# An antibody interface with a DUF2158 domain-containing protein

An isoleucine on a short loop between two strands marks this site on the target, a DUF2158 domain-containing protein from Pseudomonadota. In the starting antibody Fv, CDR-H3 and CDR-L3 met around it. Binding was never measured; every structure and outcome described here was computed.

Target sequence: MGIAMPTKAQTATENSSTDLPEHFTARIDGKVQHRVGDGPLEDLPIGQEVQVDVAIASMVVSWRSEGQPITTTLAREEFLLYVDDGSITILS

Starting design: VH: QVQLQESGPGLVKPSQTLSLTCSFSGFSLSDPDVVLGWIRQPSGKGLEWLAHIWYDDEKSYNPSLKSRLTISKDTSKNQVSLKITSVTAADTAVYFCARFDALEFPVESWGQGTLVTVSS VL: DIQMTQSTSSLSASVGDRVTITCRASQSVKLFLNWYQQKPGKAVKLLIYWADRLQSGVPSRFSGSGSGTDYTLTISSLQQEDFATYFCQQSFSLPITFGQGTKLEIK

Predicted starting complex, target first:
């Protein structure tokens, strides 16, 4: 069993059938965590509407908190898993 | 501990195919966090990304090179290769093997580079 | 394609100086901005990634800042070994593109 488990999720069939625009909005409806450099995973605020931009291999998730812009990244496959389980709801 | 070493022909005549090989150590091409590729730098000019390849053989190419590029990997030999067909003097450059981070895509590691000169 | 411009091609400074190098993108790169050091005869070295994150093993005198289209690399106290060419690179969208470089010469 020399098969490495890829960081890219094995959801390619679902991903190939779900084309996302390069830019869209979404809402955080469940527990969604993001990577902060070498630090711990942190939760995105539940109920938050976010702007999403598609990058080379990640989704750029941004919003404003108390007037301050906040930007973070999720791996593309992680984002799609959150959409599939309802933790992220695509709005437009 | 990560090491990348380019191997190339040094001199190539116009219209021929340029072939490059990157041998590496300290990681595996089976690792889904590994992205390898090629960047070149013509003398006195800027850096130009050429191509990269993922563990699952997904590939991307610089569209400016009009499909003259082919990137491939050999997981058992720990090698990644690049071919450039129909070379001209404009392809004279130092060629770098590169390891990209799989999420935010900086070049984490560069080889030392190998000079390829296209000349009659 | 996103064009990366380093407006200064060459810069002279003395050991101990604070040096800033700027980089401008033709459109927002959403913090996907990386900085490299190139010395003759040596492998290119990643200094800063994602605008302001210091790569492991890079001295703390190097820092990055910026957002949107405008980014800066700072060397807080220039050392003799910092003579090199520095370039920025965006990794937001394909094709990956680099600035033309800024050659730092030490007086």
């Amino acid at each position: 069993m020399g098969i490495a488990m890829p960081t890219k999720a094995q959801t390619a069939t679902e991903n190939s059938s779900t084309d996302l625009p390069e830019h869209f909005t979404a809402r955080i409806d469940g527990k969604v965590q993001h990577r902060v450099g070498d630090g711990p995973l942190e939760d995105l605020p539940i109920g938050q509407e976010v702007q999403v931009d598609v990058a080379i291999a990640s989704m750029v998730v941004s919003w404003r908190s108390e007037g301050q812009p906040i930007t973070t990244t999720l791996a593309r496959e992680e984002f799609l898993l959150y959409v599939d389980d309802g933790s992220i709801t695509i709005l437009s | 501990q990560v090491q990348l070493q380019e191997s190339g022909p040094g001199l190539v005549k116009p219209s021929q195919t340029l072939s490059l090989t990157c041998s590496f150590s300290g990681f595996s091409l089976s690792d889904p966090d590994v992205v390898l590729g090629w960047i070149r730098q013509p003398s006195g000019k800027g850096l130009e990304w050429l191509a990269h390849i993922w563990y699952d053989d997904e590939k991307s190419y610089n569209p400016s090179l009009k499909s003259r590029l082919t990137i491939s990997k050999d997981t058992s030999k720990n090698q990644v290769s690049l071919k450039i067909t129909s070379v001209t003097a404009a392809d004279t450059a130092v060629y770098f093997c590169a390891r990209f981070d799989a999420l935010e895509f900086p070049v984490e590691s560069w080889g030392q580079g190998t000079l390829v000169t296209v000349s009659s | 394609d996103i064009q990366m411009t380093q407006s200064t091609s060459s810069l002279s400074a003395s050991v101990g100086d604070r040096v800033t190098i700027t980089c401008r993108a033709s459109q927002s790169v959403k913090l996907f901005l990386n900085w490299y050091q190139q010395k003759p005869g040596k492998a290119v070295k990643l200094l800063i990634y994602w605008a302001d994150r210091l790569q492991s093993g890079v001295p703390s005198r190097f820092s990055g800042s910026g957002s949107g289209t405008d980014y800066t690399l700072t060397i807080s106290s220039l050392q003799q070994e910092d003579f090199a060419t520095y370039f920025c690179q965006q990794s937001f969208s394909l094709p990956i593109t680099f600035g033309q470089g800024t050659k730092l010469e030490i007086k």

Binder residues carry H: (heavy chain) or L: (light chain), and target residues have no prefix. Numbering is sequential along each chain, making that isoleucine Ile56. Each trial was built on, and compared with, the best design so far, called the template.

## The strand face around Thr73 and Ala75

Trial 1 made H:Pro32Ser/L:Phe32Ala. The proline had rested on Pro6, and the phenylalanine had covered Ala55, Val60 and Thr73. The calculation strongly disfavored the pair. No reliable pose emerged, possibly because alanine left that patch uncovered.

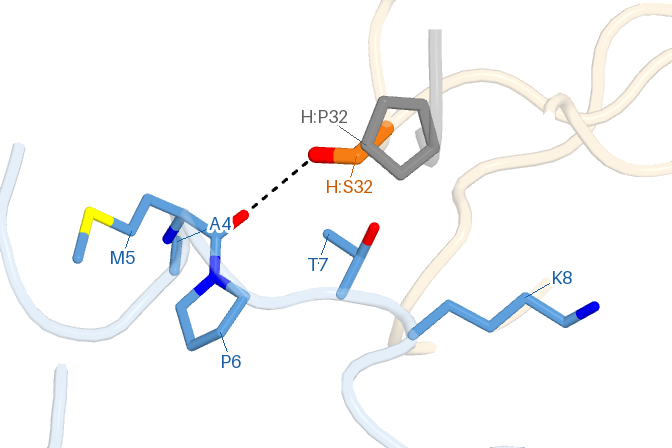
H:Pro32Ser near Pro6, Thr7 and Lys8, with the old side chain gray, the new one orange and target residues blue. Throughout, dashed lines are the polar contacts of just the one model drawn; a bond that most other predictions lack is treated as absent in the text.

In trial 2, H:Leu103Ser/L:Phe32Thr replaced the same phenylalanine and the CDR-H3 leucine that lay against Ala75. This too was heavily disfavored, and the binder could not be placed with confidence. Small polar groups probably substituted poorly for the larger hydrophobic ones.

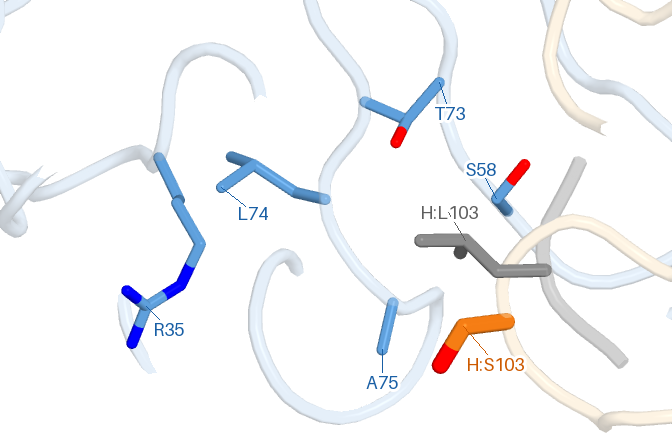
H:Leu103Ser beside Thr73, Leu74 and Ala75.

Trial 3, H:Leu103His/H:Glu104His, changed the leucine on Ala75 and a glutamate that grazed Thr73. It fell far below the template. With the pose uncertain, a poor fit of the polar rings could only be suspected.

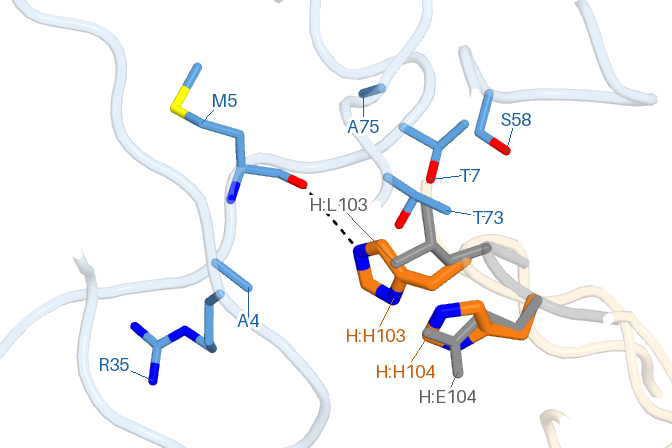
H:Leu103His/H:Glu104His near Ser58, Thr73 and Ala75.

Trial 4 combined H:Ser30Met/H:Glu104Asp/L:Phe92Pro/L:Ile96Leu. The serine had no lasting contact, the glutamate brushed Thr73, and L:Ile96 met Ile56. In CDR-L3, L:Phe92 lay over Asp53, Ala55 and Val60 and made a backbone-to-backbone hydrogen bond with Ile56. The set was strongly disfavored and gave no dependable pose. Proline constrains the backbone and lacks an amide hydrogen, so it may have disrupted that pairing, though its effect was not isolated.

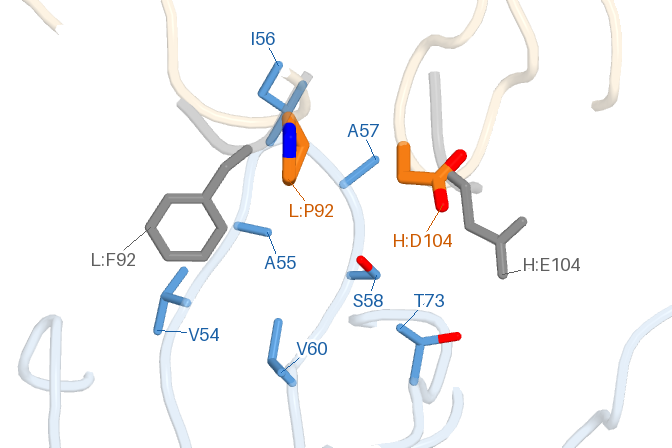
L:Phe92Pro and H:Glu104Asp near Ala55, Ile56 and Thr73, with the variant laid onto the template's pose.

Trial 5 introduced H:Ser30Leu/H:Pro32Met/H:Leu103Gln/L:Lys30Tyr. Besides the free serine and the residues on Pro6 and Ala75, it replaced a lysine salt-bridged to Asp53. The calculation disfavored it by a wide margin. H:Gln103 stayed on Ala75 and formed hydrogen bonds with Thr73 and, through backbone, Ser58, while H:Leu30 and H:Met32 found no steady partner. L:Tyr30 lay against Asp53. The new hydrogen bonds may not have repaid the lost charge pair or the cost of burying an amide.

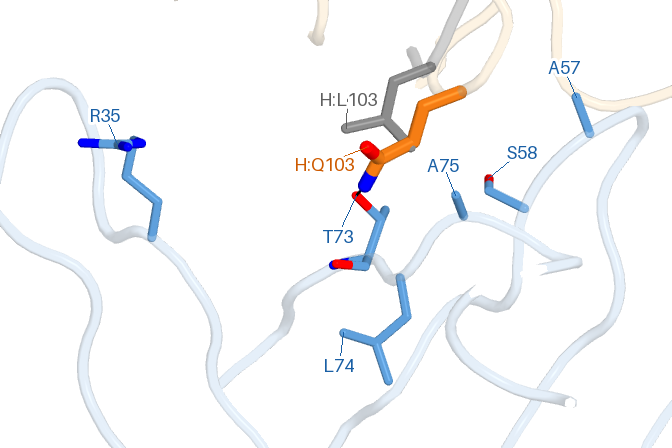
H:Leu103Gln among Ser58, Thr73 and Ala75.

## The loop around Ile56

Trial 6 made H:Leu103Gly/H:Phe105Leu/L:Leu31Tyr/L:Ser91Thr. H:Leu103 had covered Ala75, H:Phe105 had spanned Ile56 and Ala57, L:Leu31 had met Thr71, and L:Ser91 had skimmed Ile56. The variant was disfavored. The new light-chain residues kept the old contacts, but glycine only brushed Ala57 and Ser58, and H:Leu105 held Ile56 alone. The pose shifted, breaking the packing of H:Trp54 on Lys8, L:Trp50 on Thr71 and L:Phe92 on Val60. Reduced bulk in CDR-H3 plausibly unsettled the fit.

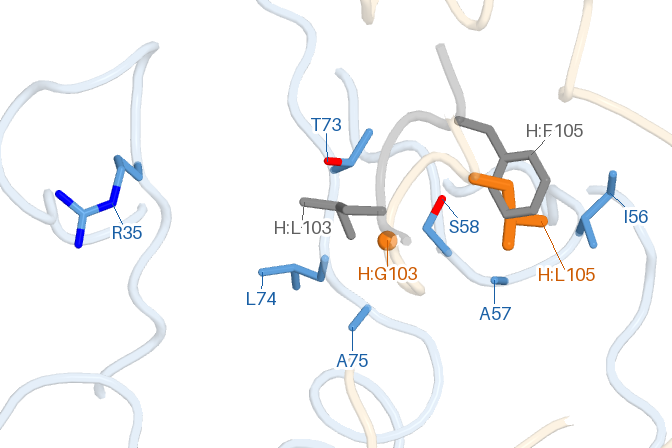
H:Leu103Gly/H:Phe105Leu near Ile56, Ala57 and Ala75.

Trial 7, L:Phe92Tyr/L:Ser93Leu, altered the ring over Asp53, Ala55 and Val60 and a serine at the edge of Ile56. The calculation favored the pair, which became the template. L:Tyr92 kept Ala55 and the backbone bond to Ile56 but gave up Asp53 and Val60. L:Leu93 lightly touched Val54 and Ile56, and H:Ala102 settled on Thr7. These contacts did not clearly explain the gain.

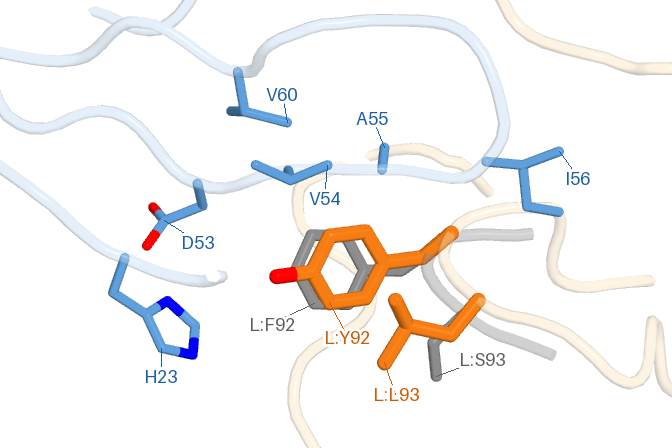
L:Phe92Tyr/L:Ser93Leu beside Asp53, Val54, Ala55 and Ile56.

## The flanks at Lys8, Asp53 and Val36

In trial 8, H:Trp54Asp/L:Trp50Ser replaced a CDR-H2 tryptophan on Lys8 and Ala57 and a CDR-L2 tryptophan lying along Thr71, Thr72 and Thr73. The calculation was essentially indifferent, and the template was kept. Neither new residue held a contact. Also lost were the H:Glu58 salt bridge to Lys8 and the packing of H:Ala102 on Thr7 and L:Leu31 on Thr71. The large rings apparently contributed less than their contacts suggested.

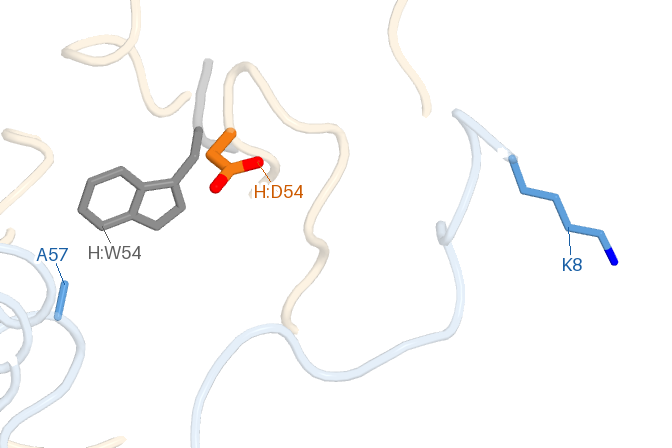
H:Trp54Asp near Lys8 and Ala57.

Trial 9 made H:Pro32Ser/H:Leu103Pro/L:Lys30Ser/L:Tyr92Leu. H:Pro32 now only grazed Thr7 and Lys8, while the leucine met Ala75, the lysine paired with Asp53, and the tyrosine engaged Ala55 and Ile56. The combination was sharply disfavored. It yielded no trustworthy pose, perhaps because several supports were disturbed together.

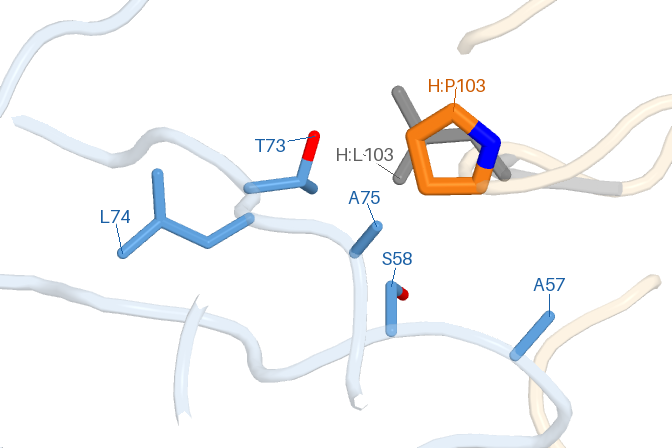
H:Leu103Pro near Ser58, Thr73 and Ala75.

Trial 10, H:Phe105Asn/L:Arg53Lys, exchanged the ring on Ile56 and Ala57 and a CDR-L2 arginine lying against Val36 and Gly37. The calculation disfavored it. Asparagine scarcely reached Ile56 and Ala57, and lysine only skimmed Val36. A short polar amide was probably poor cover for the nonpolar loop, though the lysine may have contributed.

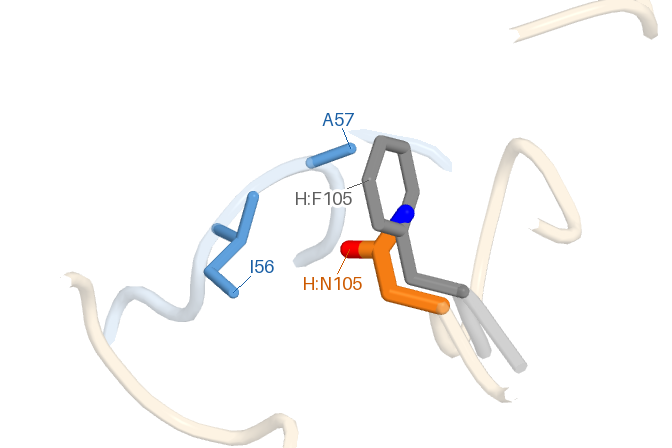
H:Phe105Asn beside Ile56 and Ala57.

Trial 11 changed that arginine and the leucine on Ala75, as H:Leu103Ile/L:Arg53Leu. This pair was favored and carried forward. H:Ile103 retained Ala75, L:Leu53 rested on Val36, and L:Tyr49 picked up Gly37. The packing of H:Trp54 on Lys8 and H:Ala102 on Thr7 disappeared, along with the H:Glu58 salt bridge. Aliphatic side chains likely suited both nonpolar spots, but neither mutation could be credited alone.

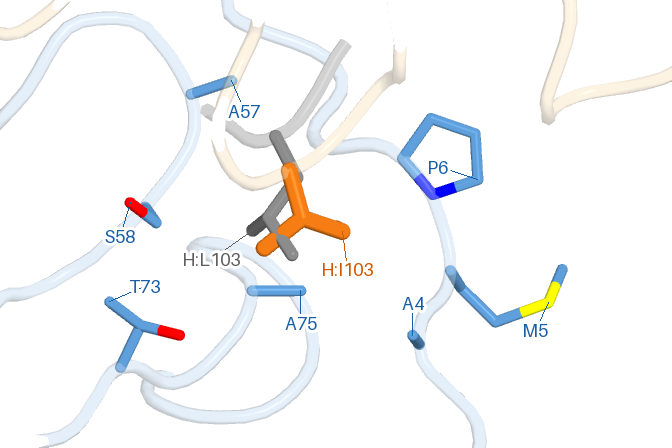
H:Leu103Ile near Ser58, Thr73 and Ala75.

## Ala55, Ala57 and the neighboring strands

Trial 12 combined H:Pro32Ile/H:Trp54Pro/H:Ala102Phe/L:Tyr92Met. By then H:Pro32 had no stable partner, H:Trp54 leaned on Ala57, H:Ala102 brushed it, and L:Tyr92 covered Ala55 while bonding to Ile56. The result was disfavored. H:Ile32 and H:Pro54 made no lasting contact, and H:Phe102 merely grazed Ala57. L:Met92 kept the backbone bond but lost Ala55, while L:Lys30 gained Val60. Losing the ring over Ala55 was one plausible cost.

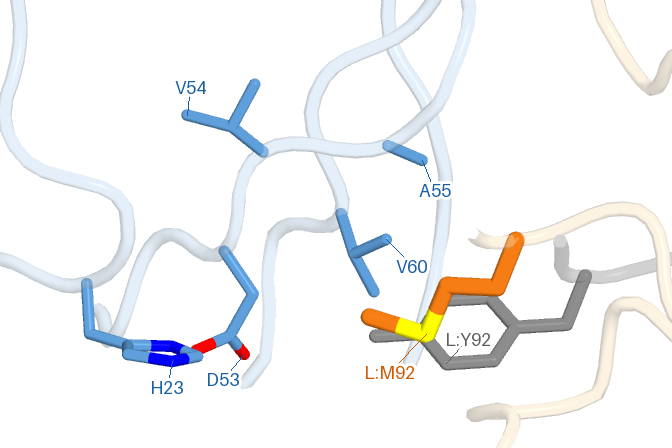
L:Tyr92Met near Asp53, Ala55 and Val60.

Trial 13 made H:Glu104Gln/H:Phe105Met/L:Phe32Leu/L:Ile96Met. In the template, the glutamate hydrogen-bonded to Thr73, H:Phe105 spanned Ile56 and Ala57, L:Phe32 covered Ala55, Val60 and Thr73, and L:Ile96 met Ile56. The calculation favored the set, making it the template. Glutamine kept the hydrogen bond, and both methionines preserved their predecessors' contacts. L:Leu32 only brushed Ala55, Ser58 and Val60, but L:Lys30 gained packing on Val60 and L:Tyr92 on Asp53. Flexible methionines may have fitted more closely around Ile56, although the mutations were not separated.

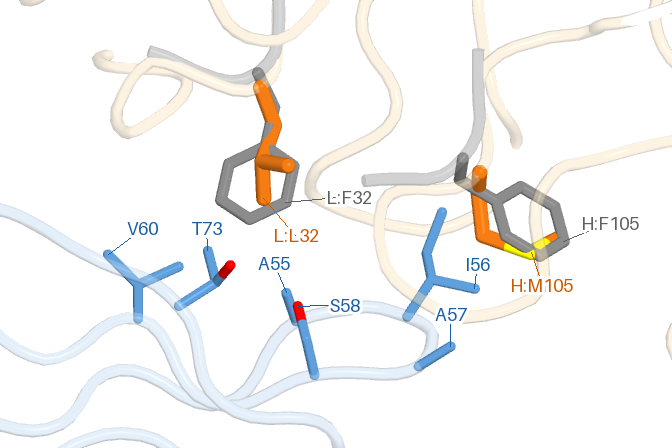
L:Phe32Leu and H:Phe105Met around Ala55, Ile56, Ala57 and Val60.

Trial 14, L:Leu31Val/L:Ser91Gly, shortened the leucine on Thr71 and the serine skimming Ile56. It was disfavored by the calculation. Both positions kept their contacts, yet H:Met105 lost Ala57. The cause was unclear, though an indirect loosening around the loop was possible.

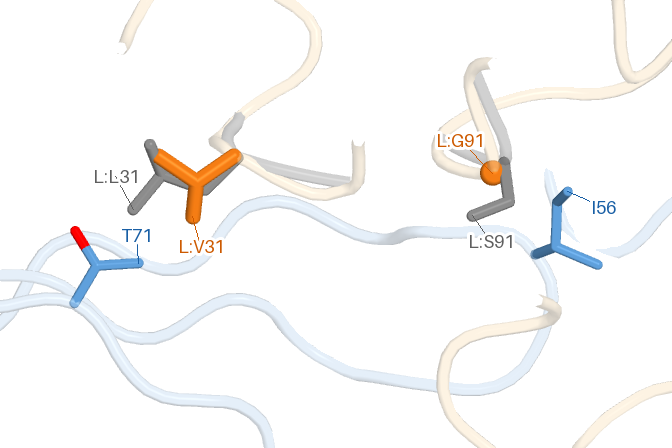
L:Leu31Val/L:Ser91Gly near Thr71 and Ile56, with the old binder laid onto the new pose.

Trial 15, H:Ala102Gly/H:Ile103Trp, replaced the alanine grazing Ala57 and the isoleucine on Ala75. The calculation strongly disfavored it. Glycine lightly touched Thr7 and Ala57, while tryptophan spread over Thr73, Leu74 and Ala75 and hydrogen-bonded to Thr73. The broader contact did not explain the decline; a bulky ring beside a flexible glycine may have distorted CDR-H3.

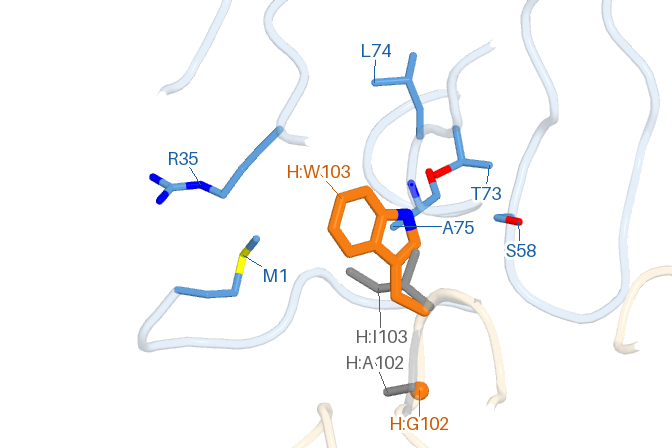
H:Ala102Gly/H:Ile103Trp near Thr73, Leu74 and Ala75, with the old binder laid onto the new pose.

## The whole interface

The best design came from trial 13 and carried the mutations of trials 7, 11 and 13: H:Leu103Ile/H:Glu104Gln/H:Phe105Met and L:Phe32Leu/L:Arg53Leu/L:Phe92Tyr/L:Ser93Leu/L:Ile96Met. The calculation strongly favored it over the start, and its interface was predicted with confidence.

Final design: VH: QVQLQESGPGLVKPSQTLSLTCSFSGFSLSDPDVVLGWIRQPSGKGLEWLAHIWYDDEKSYNPSLKSRLTISKDTSKNQVSLKITSVTAADTAVYFCARFDAIQMPVESWGQGTLVTVSS VL: DIQMTQSTSSLSASVGDRVTITCRASQSVKLLLNWYQQKPGKAVKLLIYWADLLQSGVPSRFSGSGSGTDYTLTISSLQQEDFATYFCQQSYLLPMTFGQGTKLEIK

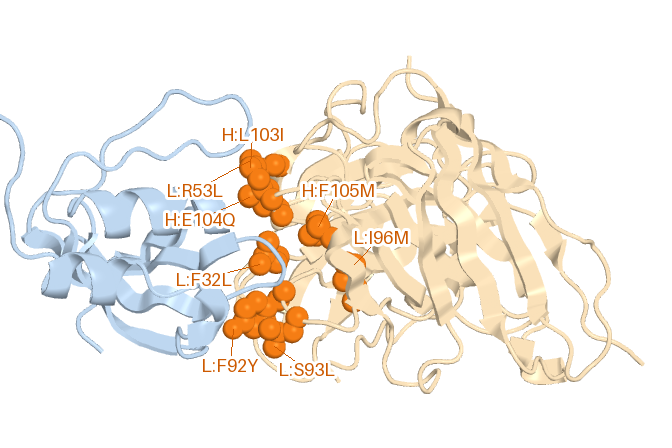
The final complex, with the target pale blue, the binder pale orange and side chains that differ from the start as orange spheres.

Every trial changed more than one residue, so positional preferences remain inferences. The predictions favored hydrophobic cover around Ile56, supplied by H:Met105, L:Leu94 and L:Met96, with H:105 also reaching Ala57. They favored an aromatic residue at L:92, lying on Ala55 with its backbone bonded to Ile56. Around that core, the favored designs had leucine or isoleucine at H:103 for Ala75, glutamate or glutamine at H:104 for Thr73, and lysine at L:30 for Asp53. Leucine suited L:31 on Thr71 and L:53 on Val36.

The tryptophans at H:54 and L:50, and the contacts with Thr7 and Lys8, appeared dispensable. The predictions went against variants with small residues at L:32, nonaromatic residues at L:92, leucine or asparagine at H:105, or glycine, proline, tryptophan or polar residues at H:103, even where new hydrogen bonds formed.